Scientist: The target is Phage-Barnase-EndoU-ColicinE5/D-RelE like nuclease 2 domain-containing protein, from bacteria: MDTVISVDGVPIRLTEERWFHIVENLDDMAGHYDDVLETVADPDLVLPGYRGSLIAVRNYGRKRYLFAIYRQVSCDDGFVITAYFDSKINRKRAIWKKT

The starting antibody Fv, numbered sequentially along each chain, is: VH: EVQLVESGGGLVQPGGSLRLSCAASGFTLSSYRMHWVRQAPGKGLEWVASILSKYGLTSYADSVKGRFTISADTSKNTAYLQMNSLRAEDTAVYYCARISVKRSRRGRPYLVGLDYWGQGTLVTVSS VL: DIQMTQSPSSLSASVGDRVTITCRASQSINNNLAWYQQKPGKAPKLLIYSASNLQSGVPSRFSGSRSGTDFTLTISSLQPEDFATYYCQQYKGSPWTFGQGTKVEIK

Predicted complex (target, then binder):
């Protein structure tokens, strides 16, 4: 289990259970464990997610954006729910942007 | 310039209630984690509560859970500490403080400790 | 919970002395440690964050270091304005905890 700090200063855990769930359901995520952590820690932007979750988004080139969905549970705890690649992004929904 | 101003302290009987305010200026309060830290006379510092109001997230010390509520009014750029069921051991100067998030050269965020503090407001719980 | 054990509780020193204050964390906190200075009747002032990073506006005679769970604040040459109480604080996880303080007094 590894932990990174979100753009809001909240520690976000990527648990072994969640990582297993991600790679079990999304074949193209295997080998991207560190990329998920990097996306949460250093996104290009953050979008609002379903039911109060947050979506950190980072450009990985060649029309690939890594979307890391996470939840902040308290000021001092949060966790990654899932992650995936997608080529489309709605920047107008951003609630945080880098720079 | 960043400024934090506490108010609302005073004398209150045990079992009573009091509401502290922390008026923020020079920054948008909802974008930062805000904290209450108290110091009993002649004693050290004790963290009391935190809020990240943008997302409605809070945290409390065990000594105050169920009795104190931290909140914020973003339209007034002000944080609050509602203190109920006050006890003699709650007597302290109450400070509000802000923690900052900085980014490394590689873009990774990290916490900078409590870099801005208010002047404090004294709460005395006595018969 | 993470306890911070700070020592000494007080010390006496003269202007020009090298002063060291230590804190030990009860478990790993990585570099999530801050040092504060507090003068009577005033709010604490941040000196050091991330164990060793000097806050803007703080004189370079202040420094911080880490060895495992042991943390040290050093004042290389004590000045008259440095007589104060010093606190360490961990901010790795809730509850956030402070050391009990070290009062630095004039000898």
């Amino acid at each position: 289990m590894d932990t990174v700090i979100s753009v809001d200063g909240v520690p976000i855990r990527l648990t072994e259970e969640r990582w297993f769930h991600i790679v079990e359901n999304l074949d193209d995520m295997a080998g991207h464990y560190d990329d998920v952590l990097e996306t949460v820690a250093d996104p290009d932007l953050v979008l609002p997610g379903y039911r109060g979750s947050l979506i950190a988004v980072r450009n990985y080139g060649r029309k690939r954006y890594l979307f890391a969905i996470y939840r902040q549970v308290s000021c001092d705890d949060g966790f990654v729910i899932t992650a995936y690649f997608d080529s489309k992004i709605n920047r107008k929904r951003a609630i945080w942007k880098k720079t | 310039e960043v400024q934090l101003v506490e108010s609302g302290g005073g004398l209150v009987q045990p079992g009573g209630s009091l509401r502290l305010s922390c008026a923020a200026s020079g920054f948008t309060l909802s974008s930062y984690r805000m904290h209450w830290v108290r110091q009993a006379p002649g004693k050290g510092l004790e963290w009391v509560a935190s809020i990240l109001s943008k997302y409605g997230l809070t945290s409390y010390a065990d000594s105050v859970k169920g009795r104190f509520t931290i909140s914020a009014d973003t339209s007034k750029n002000t944080a609050y500490l509602q203190m109920n069921s006050l006890r003699a051991e709650d007597t302290a100067v109450y400070y509000c403080a802000r923690i900052s998030v900085k980014r490394s050269r590689r873009g990774r965020p990290y916490l900078v400790g409590l870099d801005y503090w208010g002047q404090g407001t004294l709460v005395t719980v006595s018969s | 919970d993470i306890q911070m054990t700070q020592s000494p509780s007080s010390l006496s020193a003269s202007v020009g002395d090298r002063v060291t204050i230590t804190c030990r964390a009860s478990q790993s906190i990585n570099n999530n440690l801050a040092w504060y200075q507090q003068k009577p009747g005033k709010a604490p002032k941040l000196l050091i964050y991330s164990a060793s990073n000097l806050q803007s506006g703080v004189p370079s005679r202040f420094s911080g270091s880490r060895s495992g769970t042991d943390f040290t604040l050093t004042i290389s040459s004590l000045q008259p304005e440095d007589f104060a109480t010093y606190y360490c604080q961990q901010y790795k996880g809730s509850p956030w905890t402070f050391g009990q303080g070290t009062k630095v007094e004039i000898k």

Colleague: All structures and binding changes here come from computational predictions of each variant's interface, not from measurements.

Scientist: What happens with heavy arginine 108 to phenylalanine, in CDR-H3?

Colleague: The predicted effect is neutral, so the starting design remains our template. Heavy Arg108 forms a salt bridge with target Glu38, whereas phenylalanine rests against target Ala41. The new nonpolar contact may offset the lost charge pair.

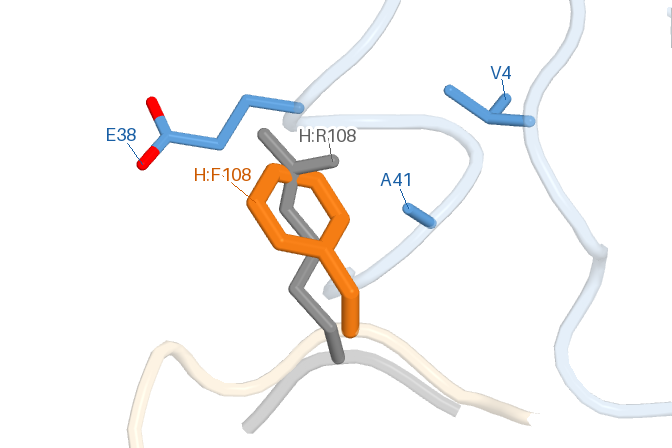
Heavy arginine 108 to phenylalanine near target Glu38 and Ala41, with the old side chain gray, the new one orange and target residues blue. Dashes in these pictures mark polar contacts in a single prediction; the text counts only contacts that most of the models share.

Scientist: And heavy proline 109 to leucine with heavy tyrosine 110 to methionine, in the same loop?

Colleague: This candidate comes out ahead in the prediction and becomes the template. Proline lies against target Ile5 and Ala41; leucine meets target Val7 and Ala41 and adds a backbone-to-backbone hydrogen bond with the latter. Unlike proline, it has a backbone NH to donate, which may help. Heavy Met110 grazes target Ile5, where tyrosine has no steady contact. Heavy Leu111 also gains target Ile5, while heavy Arg103 leaves target Trp96. Neither substitution can be credited alone.

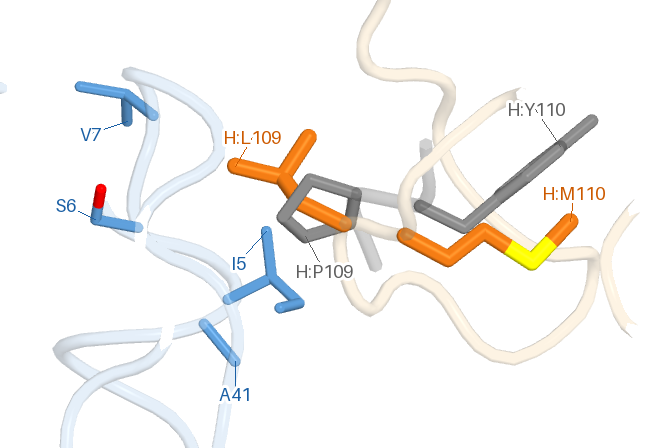
Heavy proline 109 to leucine and tyrosine 110 to methionine, beside target Ile5, Val7 and Ala41.

Scientist: How does heavy arginine 103 to leucine fare, also in CDR-H3?

Colleague: It is expected to reduce affinity, so arginine stays. Heavy Arg103 pairs with target Asp42 while lying against the similarly charged target Lys98. Leucine touches that aspartate but cannot balance its charge. New contacts elsewhere, including a hydrogen bond from heavy Lys54 to the backbone of target Ile95, apparently fail to compensate.

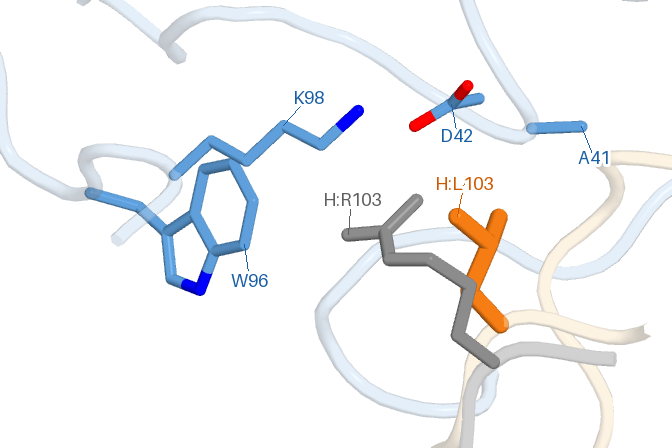
Heavy arginine 103 to leucine, near target Asp42, Trp96 and Lys98.

Scientist: What about heavy arginine 103 to lysine?

Colleague: It comes out about level in the prediction, leaving the template unchanged. Lysine keeps the salt bridge to target Asp42 and stays near target Lys98 without resting on it. Set beside leucine, this suggests that positive charge matters more here than exact shape.

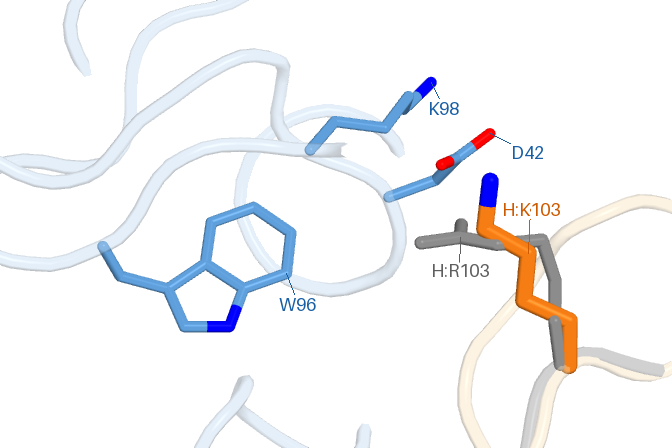
Heavy arginine 103 to lysine, near target Asp42 and Lys98.

Scientist: Suppose we combine heavy serine 59 to lysine, in CDR-H2, with heavy leucine 111 to aspartate, in CDR-H3?

Colleague: The pair is strongly disfavored by the calculation and is dropped. In the template, heavy Ser59 only brushes target Ser74, Cys75 and Asp76, while heavy Leu111 covers target Ile5 and Gly9. A charge on that nonpolar patch could be costly, but the candidate has no reliable pose, and either substitution could be responsible.

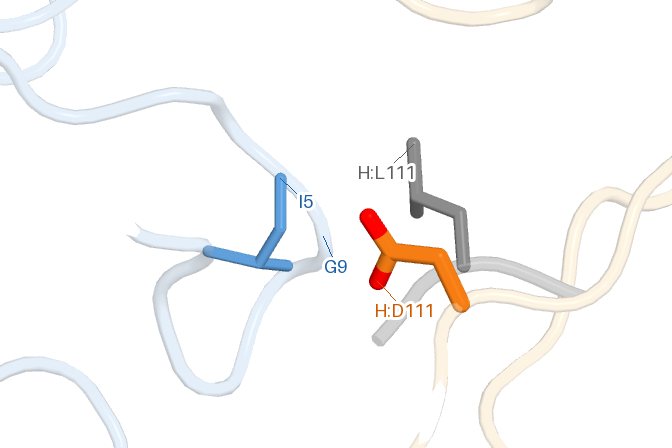
Heavy leucine 111 to aspartate, laid onto the template's pose beside target Ile5 and Gly9.

Scientist: What does heavy arginine 108 to isoleucine do?

Colleague: The predicted effect is negative, and the template stands. Here arginine lies along target Glu38 and Ala41 and forms a salt bridge with the glutamate. Isoleucine keeps only the alanine contact, which seems too little to replace both charge and reach.

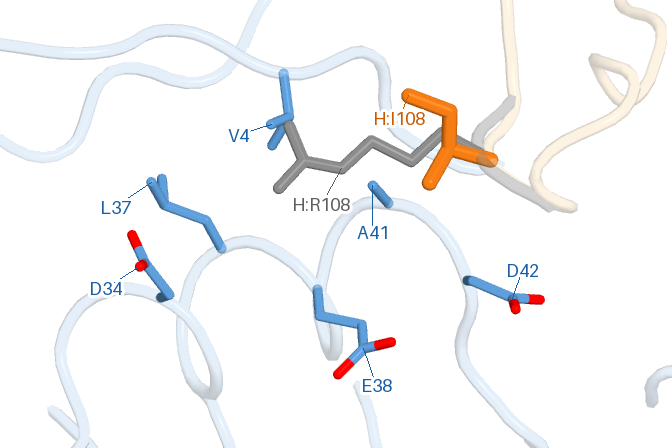
Heavy arginine 108 to isoleucine, facing target Glu38 and Ala41.

Scientist: And heavy serine 50 to leucine, in CDR-H2?

Colleague: Predicted affinity hardly changes, so serine remains. Both side chains touch target Cys75. Heavy Lys54 gains a hydrogen bond to the backbone of target Ile95, heavy Leu111 loses target Ile5, and light Ser94 trades packing for a backbone hydrogen bond to target Asp76. These shifts may cancel.

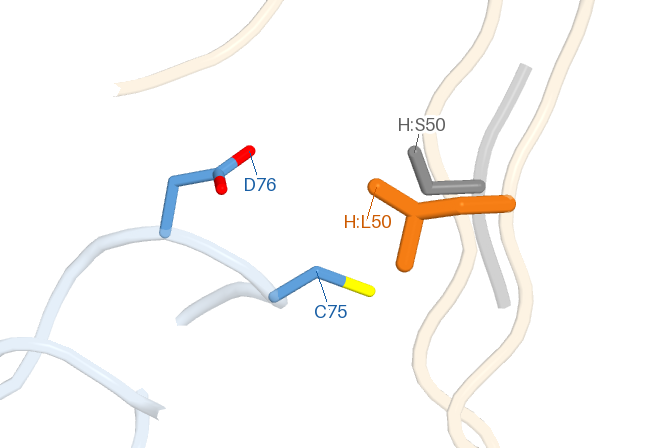
Heavy serine 50 to leucine, beside target Cys75 and Asp76.

Scientist: How about heavy arginine 108 to valine?

Colleague: That candidate falls far behind in the prediction and is set aside. Valine loses the salt bridge and packing with target Glu38 and scarcely reaches target Ala41. It is probably too short to span the gap to this helix.

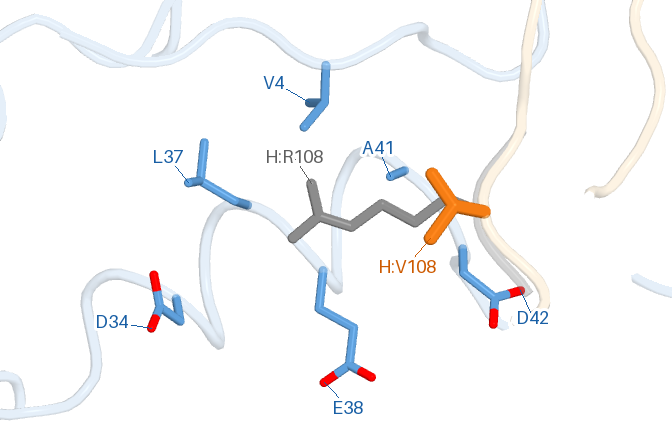
Heavy arginine 108 to valine, near target Leu37, Glu38 and Ala41.

Scientist: And heavy arginine 108 to asparagine?

Colleague: It is expected to reduce affinity sharply, so arginine is retained. No dependable pose emerges, leaving the new contacts unknown. My inference is that a short, neutral amide replaces neither the charge pairing with target Glu38 nor the packing against target Ala41.

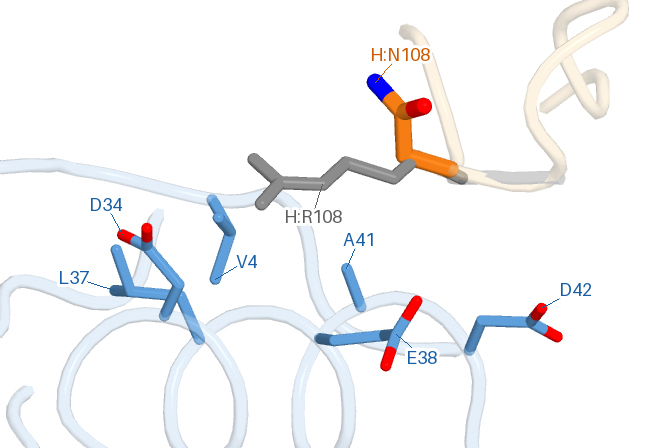
Heavy arginine 108 to asparagine, with target Glu38 and Ala41.

Scientist: In CDR-H2, what follows from heavy leucine 52 to isoleucine plus heavy leucine 57 to alanine?

Colleague: The predicted effect is strongly negative, and both leucines stay. Heavy Leu52 contacts target Asp8, and heavy Leu57 lies on target Gln72 and Ser74. Isoleucine branches closer to the backbone, and alanine removes most of a side chain. Either could spoil the fit, though the candidate cannot be placed with confidence.

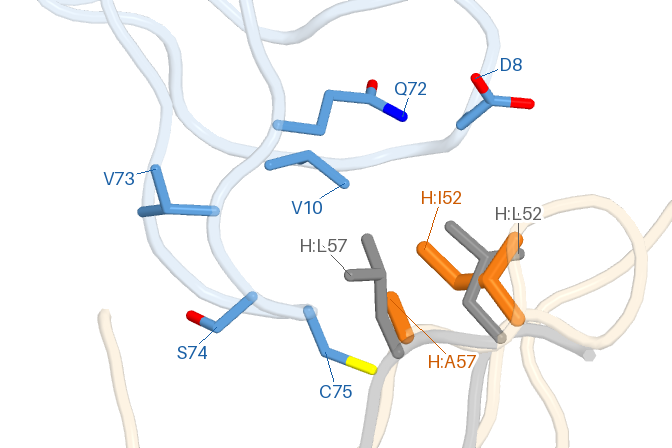
Heavy leucine 52 to isoleucine and leucine 57 to alanine, with target Asp8, Gln72 and Ser74.

Scientist: What about heavy arginine 33 to glutamine, in CDR-H1?

Colleague: It is favored by the calculation and joins the template. Arginine hydrogen-bonds to the backbones of target Gly9 and Cys75 and forms a salt bridge with target Asp76. Glutamine gives up the bridge, keeps both hydrogen bonds and adds one to the backbone of target Asp8. A compact amide may suit these target loops better than a long, charged side chain.

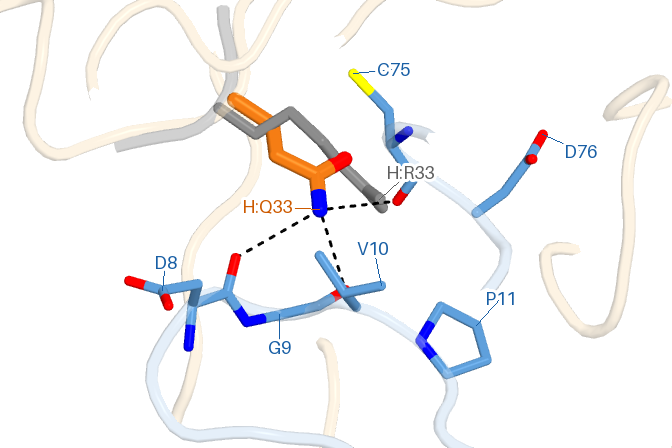
Heavy arginine 33 to glutamine, among target Asp8, Gly9, Cys75 and Asp76.

Scientist: And heavy leucine 57 to phenylalanine?

Colleague: This substitution is expected to enhance affinity and is carried forward. The ring keeps leucine's contacts with target Gln72 and Ser74 and extends to target Val73 and Cys75, so broader coverage of this strand plausibly helps. Heavy Lys54 gains a salt bridge to target Asp8, and light Trp96 settles against target Asp76. Meanwhile, heavy Gln33 and Leu52 lose their contacts with target Asp8, and heavy Ser50 eases off target Cys75.

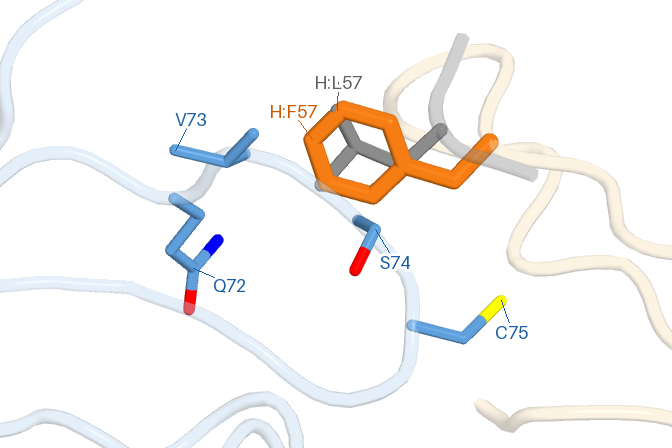
Heavy leucine 57 to phenylalanine, along target Gln72, Val73, Ser74 and Cys75.

Scientist: How does heavy serine 50 to aspartate fare with heavy tyrosine 55 to valine, both in CDR-H2?

Colleague: The pair comes out far behind in the prediction and is discarded. Heavy Tyr55 hydrogen-bonds to target Asp8 and leans on it and target Leu54, while heavy Ser50 just skims target Cys75. Valine lacks the ring and hydroxyl, and aspartate brings negative charge toward an acidic loop. Without a trustworthy pose, both explanations remain tentative.

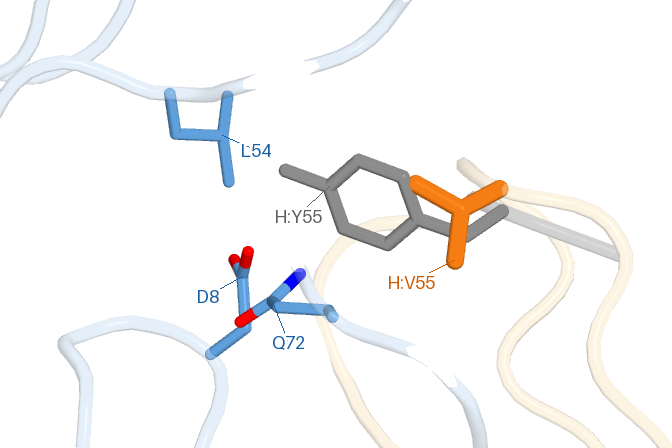
Heavy tyrosine 55 to valine, with target Asp8, Leu54 and Gln72.

Scientist: What if we combine heavy serine 31 to asparagine, heavy serine 59 to methionine and light serine 94 to glycine?

Colleague: The predicted effect is positive, and all three enter the template. Heavy Met59 reaches target Cys75 and Asp76, where serine has no lasting contact. Heavy position 31, in CDR-H1, makes no steady contact either way, and light position 94, in CDR-L3, keeps its backbone hydrogen bond to target Asp76. Methionine's long, flexible side chain supplies the visible change, but its contribution is not isolated.

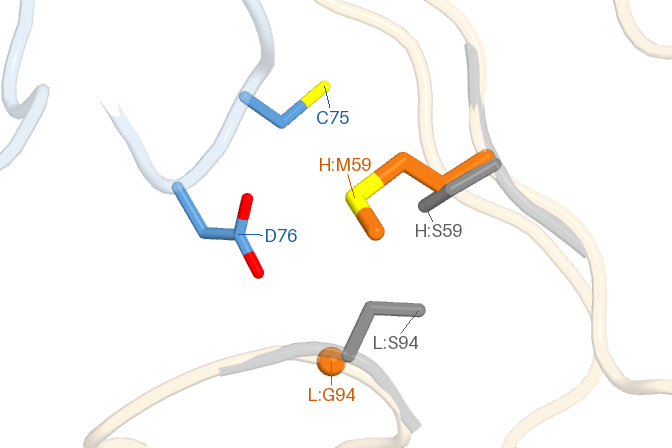
Heavy serine 59 to methionine and light serine 94 to glycine, beside target Cys75 and Asp76.

Scientist: And heavy arginine 108 to phenylalanine together with light tryptophan 96 to tyrosine, in CDR-L3?

Colleague: The calculation disfavors this candidate, so the template holds. Phenylalanine preserves packing with target Glu38 and Ala41 but loses the salt bridge. Light Trp96 rests against target Asp76, whereas the smaller tyrosine only grazes it and target Cys75. Either loss might matter.

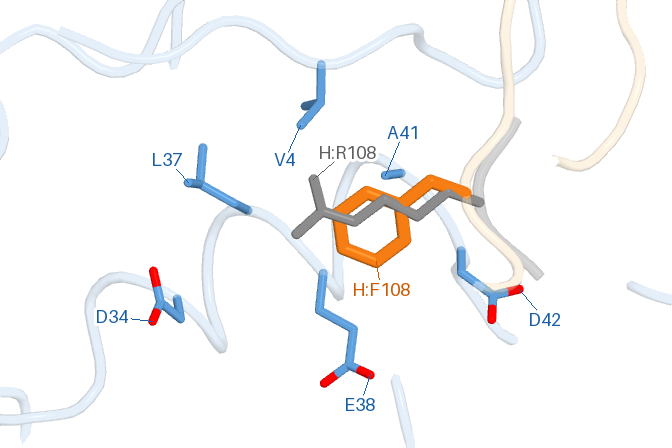
Heavy arginine 108 to phenylalanine, near target Leu37, Glu38 and Ala41.

Scientist: What does light tryptophan 96 to tyrosine do alone?

Colleague: It is roughly neutral in the prediction, and tryptophan stays. Contact with target Asp76 thins in the same way, at no evident cost. That points to heavy Phe108, or the combination, as the previous candidate's problem, even though phenylalanine is tolerated in the starting design.

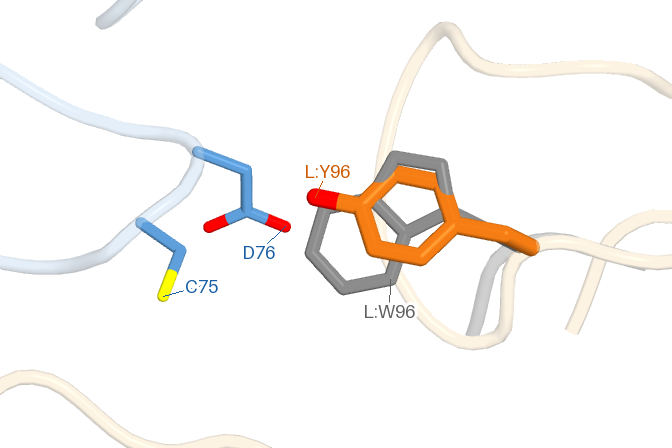
Light tryptophan 96 to tyrosine, beside target Cys75 and Asp76.

Scientist: And light asparagine 30 to aspartate, in CDR-L1?

Colleague: Expected affinity is about the same, so the substitution is not kept. Neither residue steadily contacts the target, and the added charge is probably too distant to matter.

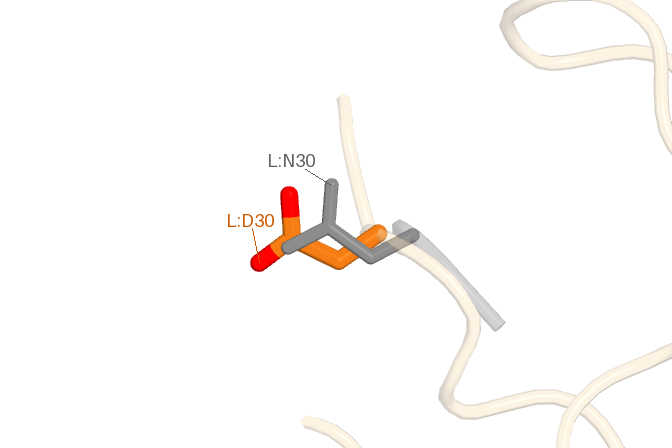
Light asparagine 30 to aspartate, with no target residue close enough to draw.

Scientist: Which design is best overall?

Colleague: The current template, which is far ahead of the start in the prediction and has a confidently modelled interface. It carries heavy Asn31, Gln33, Phe57, Met59, Leu109 and Met110, plus light Gly94: VH: EVQLVESGGGLVQPGGSLRLSCAASGFTLSNYQMHWVRQAPGKGLEWVASILSKYGFTMYADSVKGRFTISADTSKNTAYLQMNSLRAEDTAVYYCARISVKRSRRGRLMLVGLDYWGQGTLVTVSS VL: DIQMTQSPSSLSASVGDRVTITCRASQSINNNLAWYQQKPGKAPKLLIYSASNLQSGVPSRFSGSRSGTDFTLTISSLQPEDFATYYCQQYKGGPWTFGQGTKVEIK

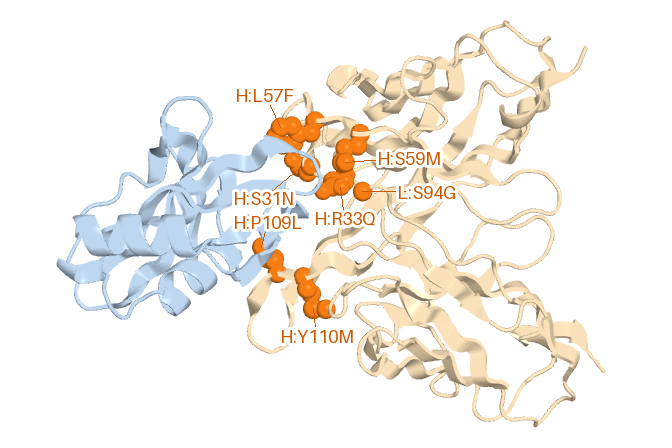
The whole final complex, with the target pale blue, the binder pale orange and side chains that differ from the start as orange spheres.

Scientist: So what does this target want from a binder?

Colleague: The predictions favor long, positive side chains facing its acidic residues: arginine or lysine at heavy 103 for target Asp42, and arginine at heavy 108 for target Glu38. Heavy Lys54 and Tyr55 engage target Asp8. At heavy 33, however, a neutral amide bonding to target backbone is preferred to arginine.

They also favor broad packing, with an aromatic ring at heavy 57 over target Gln72 through Cys75. Heavy Met59 beside it, and heavy Leu109 and Leu111 on the nonpolar patch around target Ile5, fit this pattern, though their support comes from combined substitutions. Light Gly94 and Trp96 meet target Asp76, and tyrosine can stand in for that tryptophan.

The calculations argue against smaller, uncharged residues at heavy 108 and against removing the charge at heavy 103. Less certainly, since the evidence comes from pairs, they discourage shrinking heavy 55 or 57, changing the branching at heavy 52, and placing aspartate at heavy 50 or 111 or lysine at heavy 59.